The target is a helix-turn-helix domain-containing protein from Sphingobium.

Target sequence: MASNYPNSPGAYPVDTSIAAADAVAPSVSYLQKLILAVLRSVGAYGATGDEIAERLGWERFRVRPRTSELRVLRKIVDSGARRKSQSGIASIVWVLAEHAPKGGDA

Starting nanobody, numbered sequentially and not by an antibody scheme: QVQLVESGGGLVQPGGRLRLSCAASGFTGRIAFTQWYRQSPGTERELVAAIFSADGDTDYGDSVKGRFTISRDNAKTTVYLEMNSLKPEDTATYYCSAYDGRRLYWGRGTQVTVSS

Predicted complex (target, then binder):
């Protein structure tokens, strides 16, 4: 429930506004590829959702559904780091899975 | 100075074809992806096509699949949009956009008008 996006067309019940959204929405695969391109460019430094939105010119709410999907797909991971964005809230710093933090004893 | 310059737009009859070009200059890093968006007056911008440098993968908006093809030259400094079977609904300003690893850049657009 918490990981699902607002209504998508298909087998699920939908409200009356869904058909218009489908006609103009870019594919989910395309949007995920844009986020992956940003995360590839920033390497192990990573990026928060707001930093991703800034680089892509998106409204900030568009990022979370895609990072949630990419996390489930194991293409990105929580780096363990947090950074405050312009919203003032400390946010997850995402990295590509290849930059996943290694467990270690300090 | 980073620049993206679109060209190749114009007036064409329905069923016609056009080839748009997006020439990139002034980039110091590798362009990670290039994309085309379009916008008609009173509407939101919509994705037309994208090409990704890492694997050469492409994506298209549903309304142009099978009619438009995005490609780039071997030097990867110019990206093309081949537009076939043009319809009046394709009338729009077409914008090129590219991400260089730090920020997303936009060109000023080129007008495509499909009218009999």
């Amino acid at each position: 429930m918490a990981s699902n996006y607002p209504n998508s067309p298909g087998a699920y019940p939908v409200d009356t506004s869904i058909a218009a959204a489908d006609a103009v929405a870019p594919s989910v695969s395309y949007l995920q590829k844009l986020i992956l391109a940003v995360l590839r460019s920033v390497g192990a430094y990573g990026a928060t959702g707001d930093e991703i939105a800034e680089r892509l010119g998106w409204e900030r709410f568009r990022v979370r559904p895609r990072t949630s999907e990419l996390r489930v797909l194991r293409k990105i991971v929580d780096s363990g780091a947090r950074r405050k964005s312009q919203s003032g809230i400390a946010s997850i710093v995402w990295v590509l899975a290849e930059h996943a933090p290694k467990g270690g004893d300090a | 100075q980073v620049q993206l310059v679109e060209s190749g737009g114009g007036l064409v009859q329905p069923g016609g074809r056009l080839r748009l070009s997006c020439a990139a200059s002034g980039f110091t890093g590798r362009i990670a992806f290039t994309q085309w968006y379009r916008q008609s007056p009173g509407t939101e911008r919509e994705l037309v096509a994208a090409i990704f440098s890492a694997d050469g993968d492409t994506d298209y908006g549903d309304s142009v699949k099978g009619r438009f093809t995005i490609s780039r030259d071997n030097a990867k400094t110019t990206v093309y949009l081949e537009m076939n079977s043009l319809k009046p609904e394709d009338t729009a300003t077409y914008y090129c956009s590219a991400y260089d690893g730090r920020r997303l850049y936009w060109g000023r657009g080129t007008q495509v008008t499909v009218s009999s």

All structures and binding effects described here are computed predictions, with no experimental measurement behind them.

## Variant 1: Phe52Leu

Phe52Leu, in CDR2, sharply decreases predicted affinity. In the starting nanobody, the phenylalanine ring lies against target Lys33 and Leu34. Leucine is still hydrophobic but smaller and not flat, so it may cover this stretch of helix poorly, although the variant has no reliable pose in which to check. The starting sequence remains the working design.

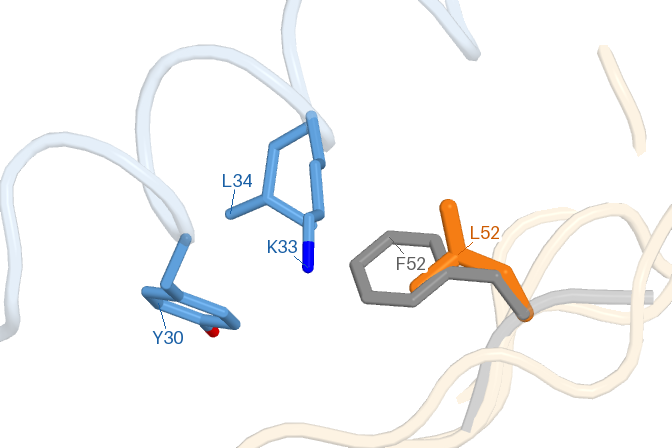
Phe52Leu overlaid on the earlier pose near target Tyr30, Lys33 and Leu34, with the old side chain gray, the new one orange and target residues blue. Throughout, dashed lines are the polar contacts of just the one model drawn; the discussion ignores those that don't recur across predictions.

## Variant 2: Asp57Leu + Tyr99Phe

With Asp57Leu + Tyr99Phe, in CDR2 and CDR3, predicted affinity decreases steeply. Asp57 forms a salt bridge with target Lys33, while Tyr99 packs against target Val38, Ser41 and Arg55 and hydrogen-bonds to the last two. The pair removes a carboxylate and a hydroxyl together, and the binding mode becomes uncertain. Either loss could be responsible.

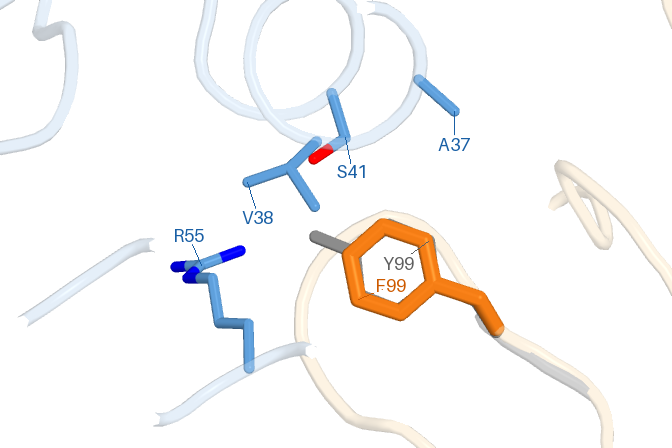
Tyr99Phe on the earlier pose, with target Ala37, Val38, Ser41 and Arg55.

## Variant 3: Asp57Tyr

Asp57Tyr on its own brings a large decrease in predicted affinity. A bulky, neutral ring cannot reproduce the aspartate's salt bridge to target Lys33, and the nanobody is no longer placed with confidence. The cause could be the missing charge, the added size or both.

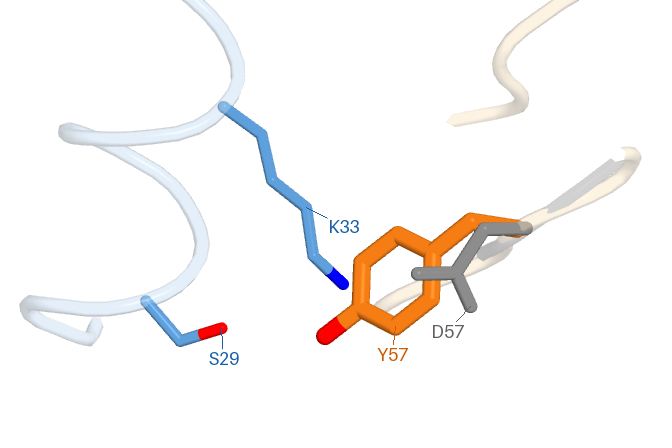
Asp57Tyr on the earlier pose, beside target Ser29 and Lys33.

## Variant 4: Gln35Tyr

Predicted affinity decreases greatly with Gln35Tyr in CDR1. Gln35 hydrogen-bonds to target Tyr30, which is also surrounded by binder Tyr37, Leu47, Ala50 and Asp59. No dependable complex emerges, but another aromatic ring would plausibly crowd the space that the target's tyrosine needs.

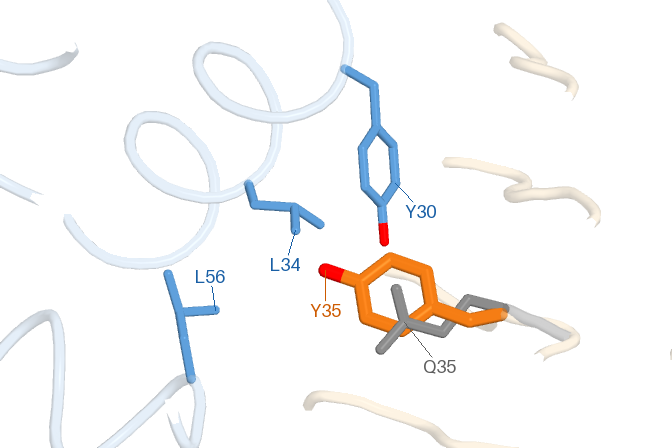
Gln35Tyr on the earlier pose, with target Tyr30, Leu34 and Leu56.

## Variant 5: Phe33Thr + Ala50Val

Pairing Phe33Thr + Ala50Val decreases predicted affinity by a wide margin. Phe33 in CDR1 covers a hydrophobic patch formed by target Leu34, Ala37 and Leu56, and Ala50 in CDR2 sits against target Tyr30. Threonine may leave the patch uncovered, or valine may crowd the tyrosine. With two mutations and an unresolved pose, the effects cannot be separated.

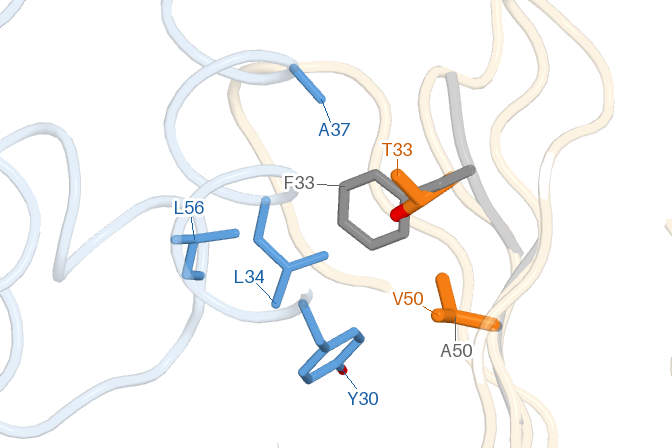
Phe33Thr + Ala50Val on the earlier pose, with target Tyr30, Leu34, Ala37 and Leu56.

## Variant 6: Asp57Trp

Asp57Trp strongly decreases predicted affinity. The charged partner for target Lys33 is gone, and the modelled arrangement is too uncertain to show any replacement contact. Taken with the tyrosine variant, this suggests that a large aromatic is a poor substitute for a short polar side chain here.

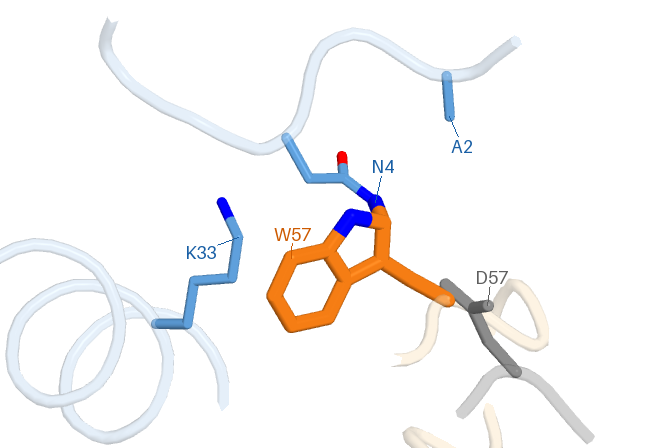
Asp57Trp with target Ala2, Asn4 and Lys33.

## Variant 7: Ala32Leu

Ala32Leu, in CDR1, increases predicted affinity. Alanine makes no lasting contact with the target, whereas leucine reaches target Ser41, and the pose shifts. The longer side chain probably adds packing where the methyl group falls short. This variant becomes the working design.

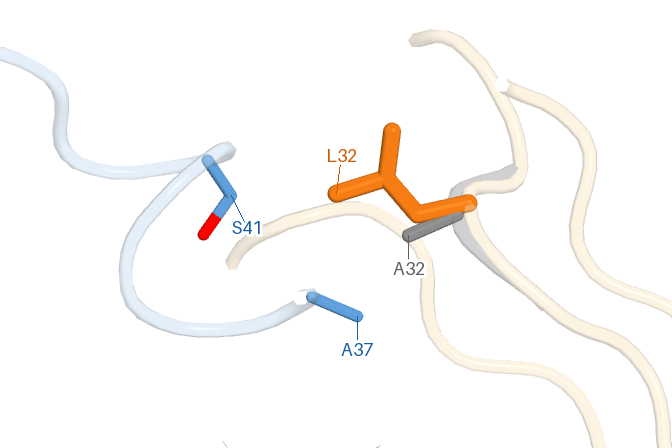
Ala32Leu with target Ala37 and Ser41, the old binder overlaid on the new pose.

## Variant 8: Tyr99His + Arg103Tyr

The CDR3 pair Tyr99His + Arg103Tyr produces a steep decrease in predicted affinity. Arg103 only grazes target Arg55, while Tyr99 is engaged with target Val38, Ser41 and Arg55. That makes the shorter histidine the likelier cause, but the mutations come together and leave no trustworthy pose to inspect.

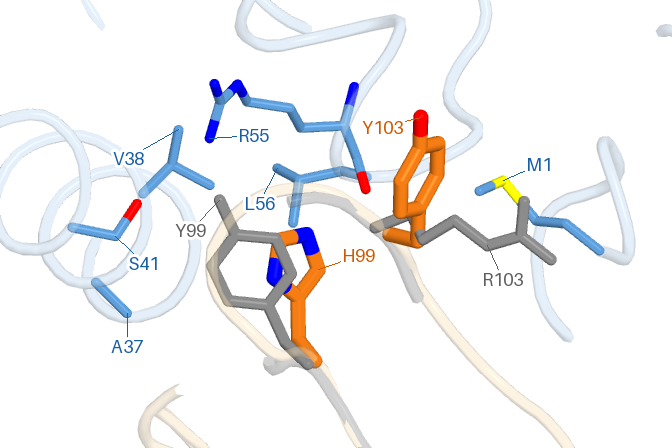
Tyr99His + Arg103Tyr on the earlier pose, with target residues including Val38, Ser41, Arg55 and Leu56.

## Variant 9: Phe52Trp

Predicted affinity decreases with Phe52Trp. Tryptophan meets the same target residues as phenylalanine does in the working design: Tyr30, Lys33 and Leu34. The pose shifts, however, so that binder Ala54 loses its packing against target Arg40, and binder Tyr99 its packing against target Arg55. The larger ring seems to be accommodated at the expense of contacts elsewhere.

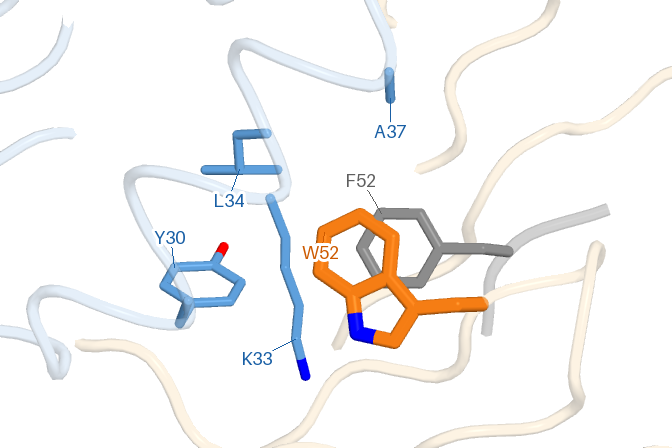
Phe52Trp with target Tyr30, Lys33, Leu34 and Ala37.

## Variant 10: Tyr99Asn

Tyr99Asn decreases predicted affinity severely. Asparagine can form hydrogen bonds, but it is probably too short to span target Val38, Ser41 and Arg55 as the tyrosine does. The nanobody finds no well-defined position, suggesting that polarity alone is not enough at this site.

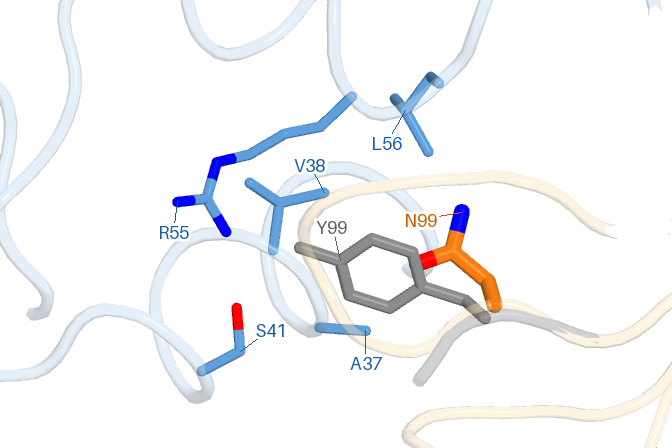
Tyr99Asn on the earlier pose, with target Ala37, Val38, Ser41, Arg55 and Leu56.

## Variant 11: Ala54Tyr

With Ala54Tyr in CDR2, predicted affinity increases. Both residues pack against target Arg40, so the partner stays the same although the pose adjusts. A tyrosine ring offers the long arginine much more surface and could allow a cation–π interaction, which may explain the gain. Tyr54 joins Leu32 in the working design.

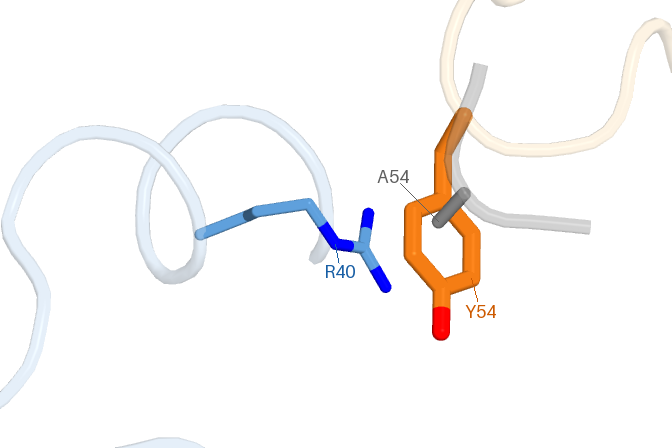
Ala54Tyr beside target Arg40.

## Variant 12: Phe33Val + Phe52Glu

Phe33Val + Phe52Glu gives a large decrease in predicted affinity. The two phenylalanines share target Leu34, with Phe33 extending to target Ala37 and Leu56, and Phe52 to target Tyr30 and Lys33. Glutamate might in principle pair with that lysine, but no convincing complex forms. Removing both rings and putting a charge near the leucine probably undermines the hydrophobic center of the interface.

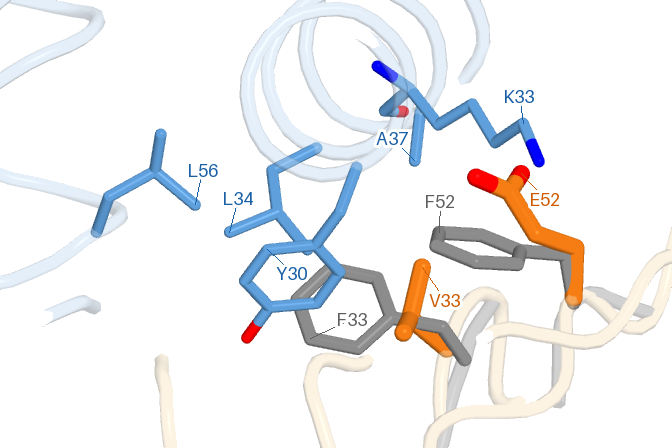
Phe33Val + Phe52Glu on the earlier pose, with target Tyr30, Lys33, Leu34, Ala37 and Leu56.

## Variant 13: Phe33Met + Phe52Tyr

Predicted affinity decreases sharply for Phe33Met + Phe52Tyr. These are milder replacements for the rings around target Leu34, yet the docking again becomes unreliable. Methionine trades a rigid face for a flexible chain, and tyrosine adds a hydroxyl that may be hard to bury. This variant does not show which matters more.

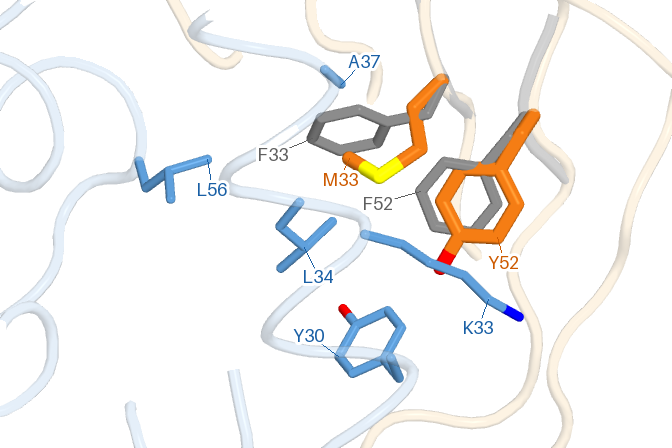
Phe33Met + Phe52Tyr on the earlier pose, with target Tyr30, Lys33, Leu34, Ala37 and Leu56.

## Variant 14: Tyr99Gly

Tyr99Gly greatly decreases predicted affinity. Glycine keeps none of the tyrosine's contacts with target Val38, Ser41 and Arg55. In the shifted pose, binder Phe52 picks up target Ala37 as binder Phe33 loses it, and framework Tyr37 loses its hydrogen bond to target Tyr30. Tyr99 thus appears to help hold the rest of the interface in register.

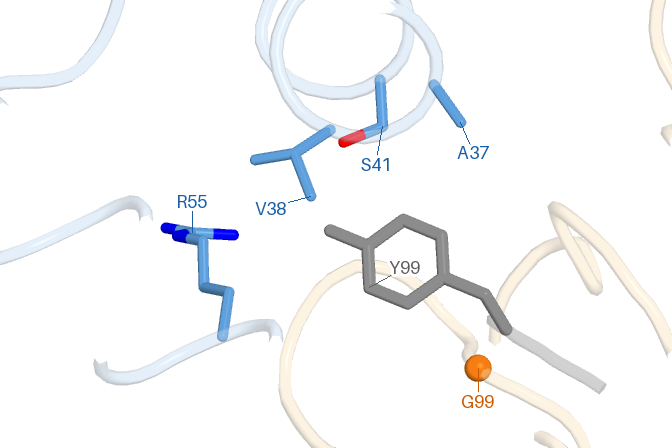
Tyr99Gly with target Ala37, Val38, Ser41 and Arg55.

## Variant 15: Tyr99Arg

For Tyr99Arg, the decrease in predicted affinity is large. Arginine has length and hydrogen-bond donors, but it lacks the ring that packs against target Val38 and would bring a positive charge close to target Arg55. Repulsion is a reasonable guess, though the new contacts cannot be assigned with confidence.

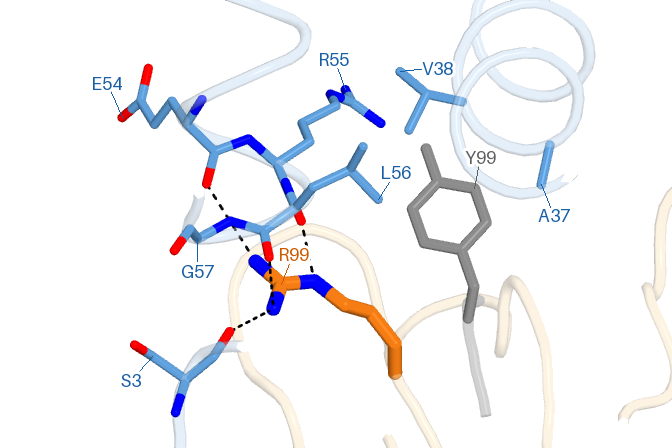
Tyr99Arg with target residues including Ala37, Val38, Glu54, Arg55 and Leu56.

## Variant 16: Leu32Tyr + Asp57Ser

Together, Leu32Tyr + Asp57Ser increase predicted affinity. Tyr32 keeps the leucine's contact with target Ser41 and extends to target Arg40. Ser57 replaces the salt bridge to target Lys33 with a hydrogen bond. As the pose shifts, binder Asp59 stops packing against that lysine but still forms a salt bridge with it.

A charge at position 57 is therefore dispensable in this setting, perhaps because serine stays small and polar. Neither mutation is tested alone, so the gain belongs to the pair, and both enter the working design.

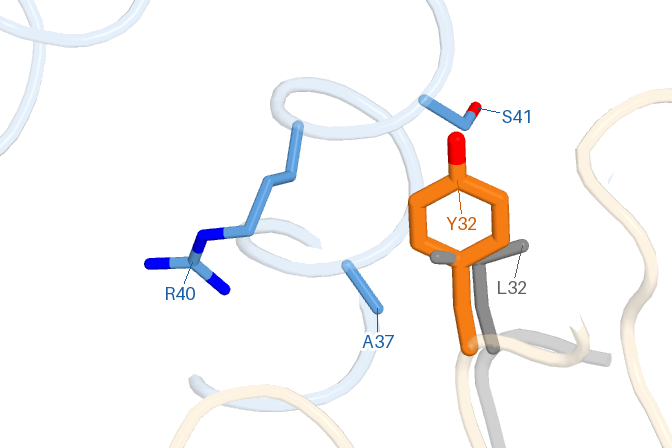
Leu32Tyr with target Ala37, Arg40 and Ser41.

## Variant 17: Phe33Leu + Gln35Asn

Phe33Leu + Gln35Asn decreases predicted affinity steeply. Leu33 retains target Leu34 but loses target Ala37 and Leu56. Asn35 still hydrogen-bonds to target Tyr30, though the nanobody now sits in a different pose. Reduced hydrophobic coverage is the visible loss, but the shorter amide may also contribute to the rearrangement.

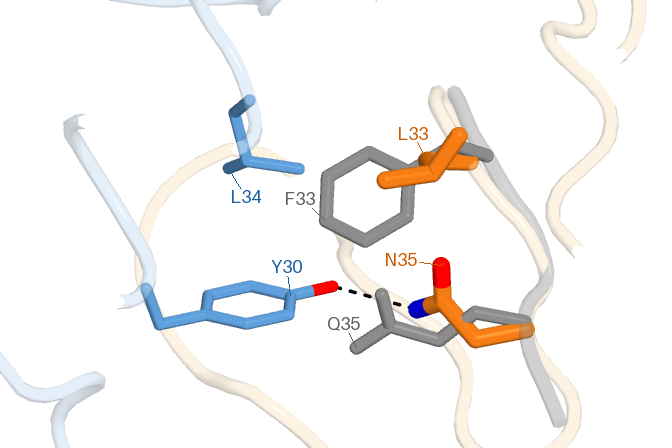
Phe33Leu + Gln35Asn with target Tyr30 and Leu34, the old binder overlaid on the new pose.

## Variant 18: Leu104Tyr

Predicted affinity decreases with Leu104Tyr in CDR3. Leucine only brushes target Arg55 and Leu56, whereas tyrosine packs against Leu56, with a shift in pose. That looks like a local gain, so the contacts do not explain the result.

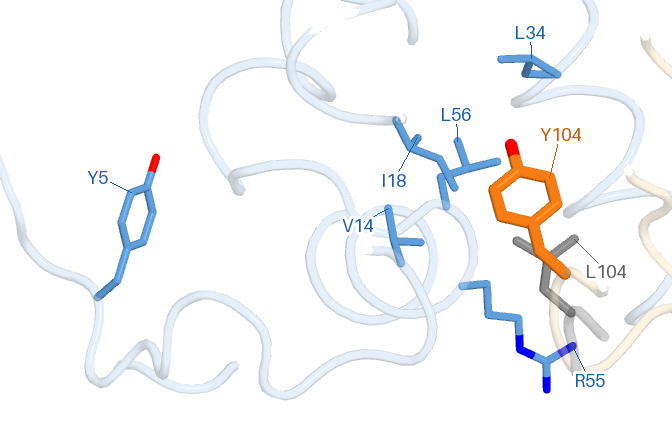
Leu104Tyr with target Tyr5, Val14, Ile18, Leu34, Arg55 and Leu56.

## Variant 19: Gly101Ile

Gly101Ile, in CDR3, causes a large decrease in predicted affinity. Glycine hydrogen-bonds through its backbone to target Ser41 and Arg55. With isoleucine the pose moves and both bonds disappear, leaving only a glancing contact with Ser41. A β-branched side chain probably prevents the close approach or backbone conformation that these bonds require.

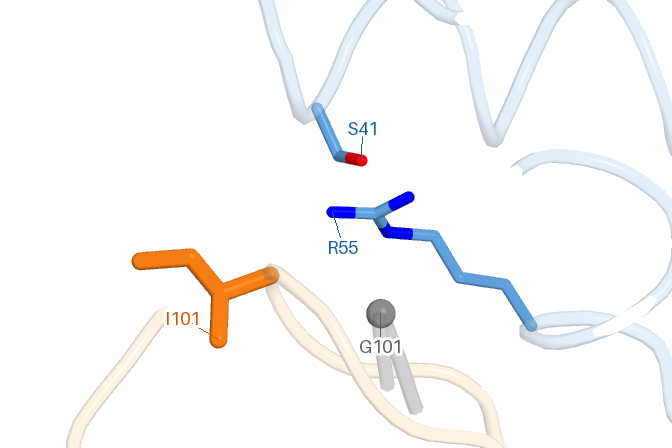
Gly101Ile with target Ser41 and Arg55.

## What this target wants from a binder

The best design is variant 16, which carries Ala32Tyr + Ala54Tyr + Asp57Ser relative to the start. Its predicted affinity is far higher than that of the starting nanobody, and its interface is modelled with confidence.

Final sequence: QVQLVESGGGLVQPGGRLRLSCAASGFTGRIYFTQWYRQSPGTERELVAAIFSYDGSTDYGDSVKGRFTISRDNAKTTVYLEMNSLKPEDTATYYCSAYDGRRLYWGRGTQVTVSS

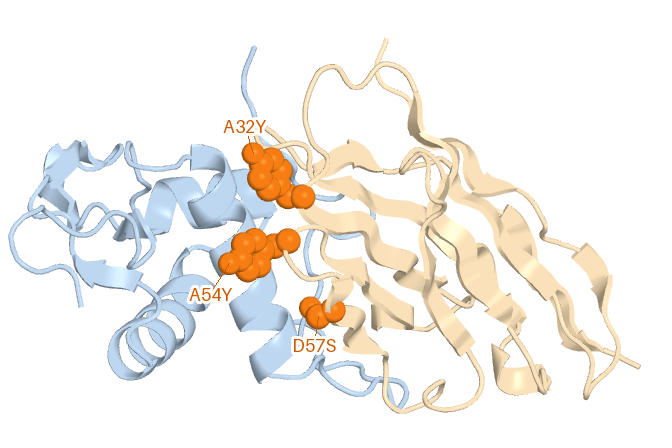
The final complex, with the target pale blue, the binder pale orange and the side chains that differ from the start as orange spheres.

The predictions favor phenylalanine at binder positions 33 and 52, covering the hydrophobic surface around target Leu34. At 52, both leucine and tryptophan do worse; the case for Phe33 rests on its contacts and on paired mutations. Target Tyr30 is held by hydrogen bonds from binder Gln35 and Tyr37 and by packing from Leu47, Ala50, Phe52 and Asp59, and a tyrosine at 35 is strongly disfavored.

In CDR3, the predictions favor Tyr99, which combines packing with hydrogen bonds to target Ser41 and Arg55, and Gly101, whose backbone bonds to the same residues. Asparagine, glycine or arginine at 99, isoleucine at 101 and tyrosine at 104 are all worth avoiding. Facing target Lys33, the preferred arrangement keeps the Asp59 salt bridge and puts a short polar residue at 57, where large aromatics fare badly.

The room for predicted gains lies around target Arg40 and Ser41. There, binder positions 32 and 54 favor larger side chains than alanine, with tyrosine at both in the best design, adding packing while the central contacts stay in place.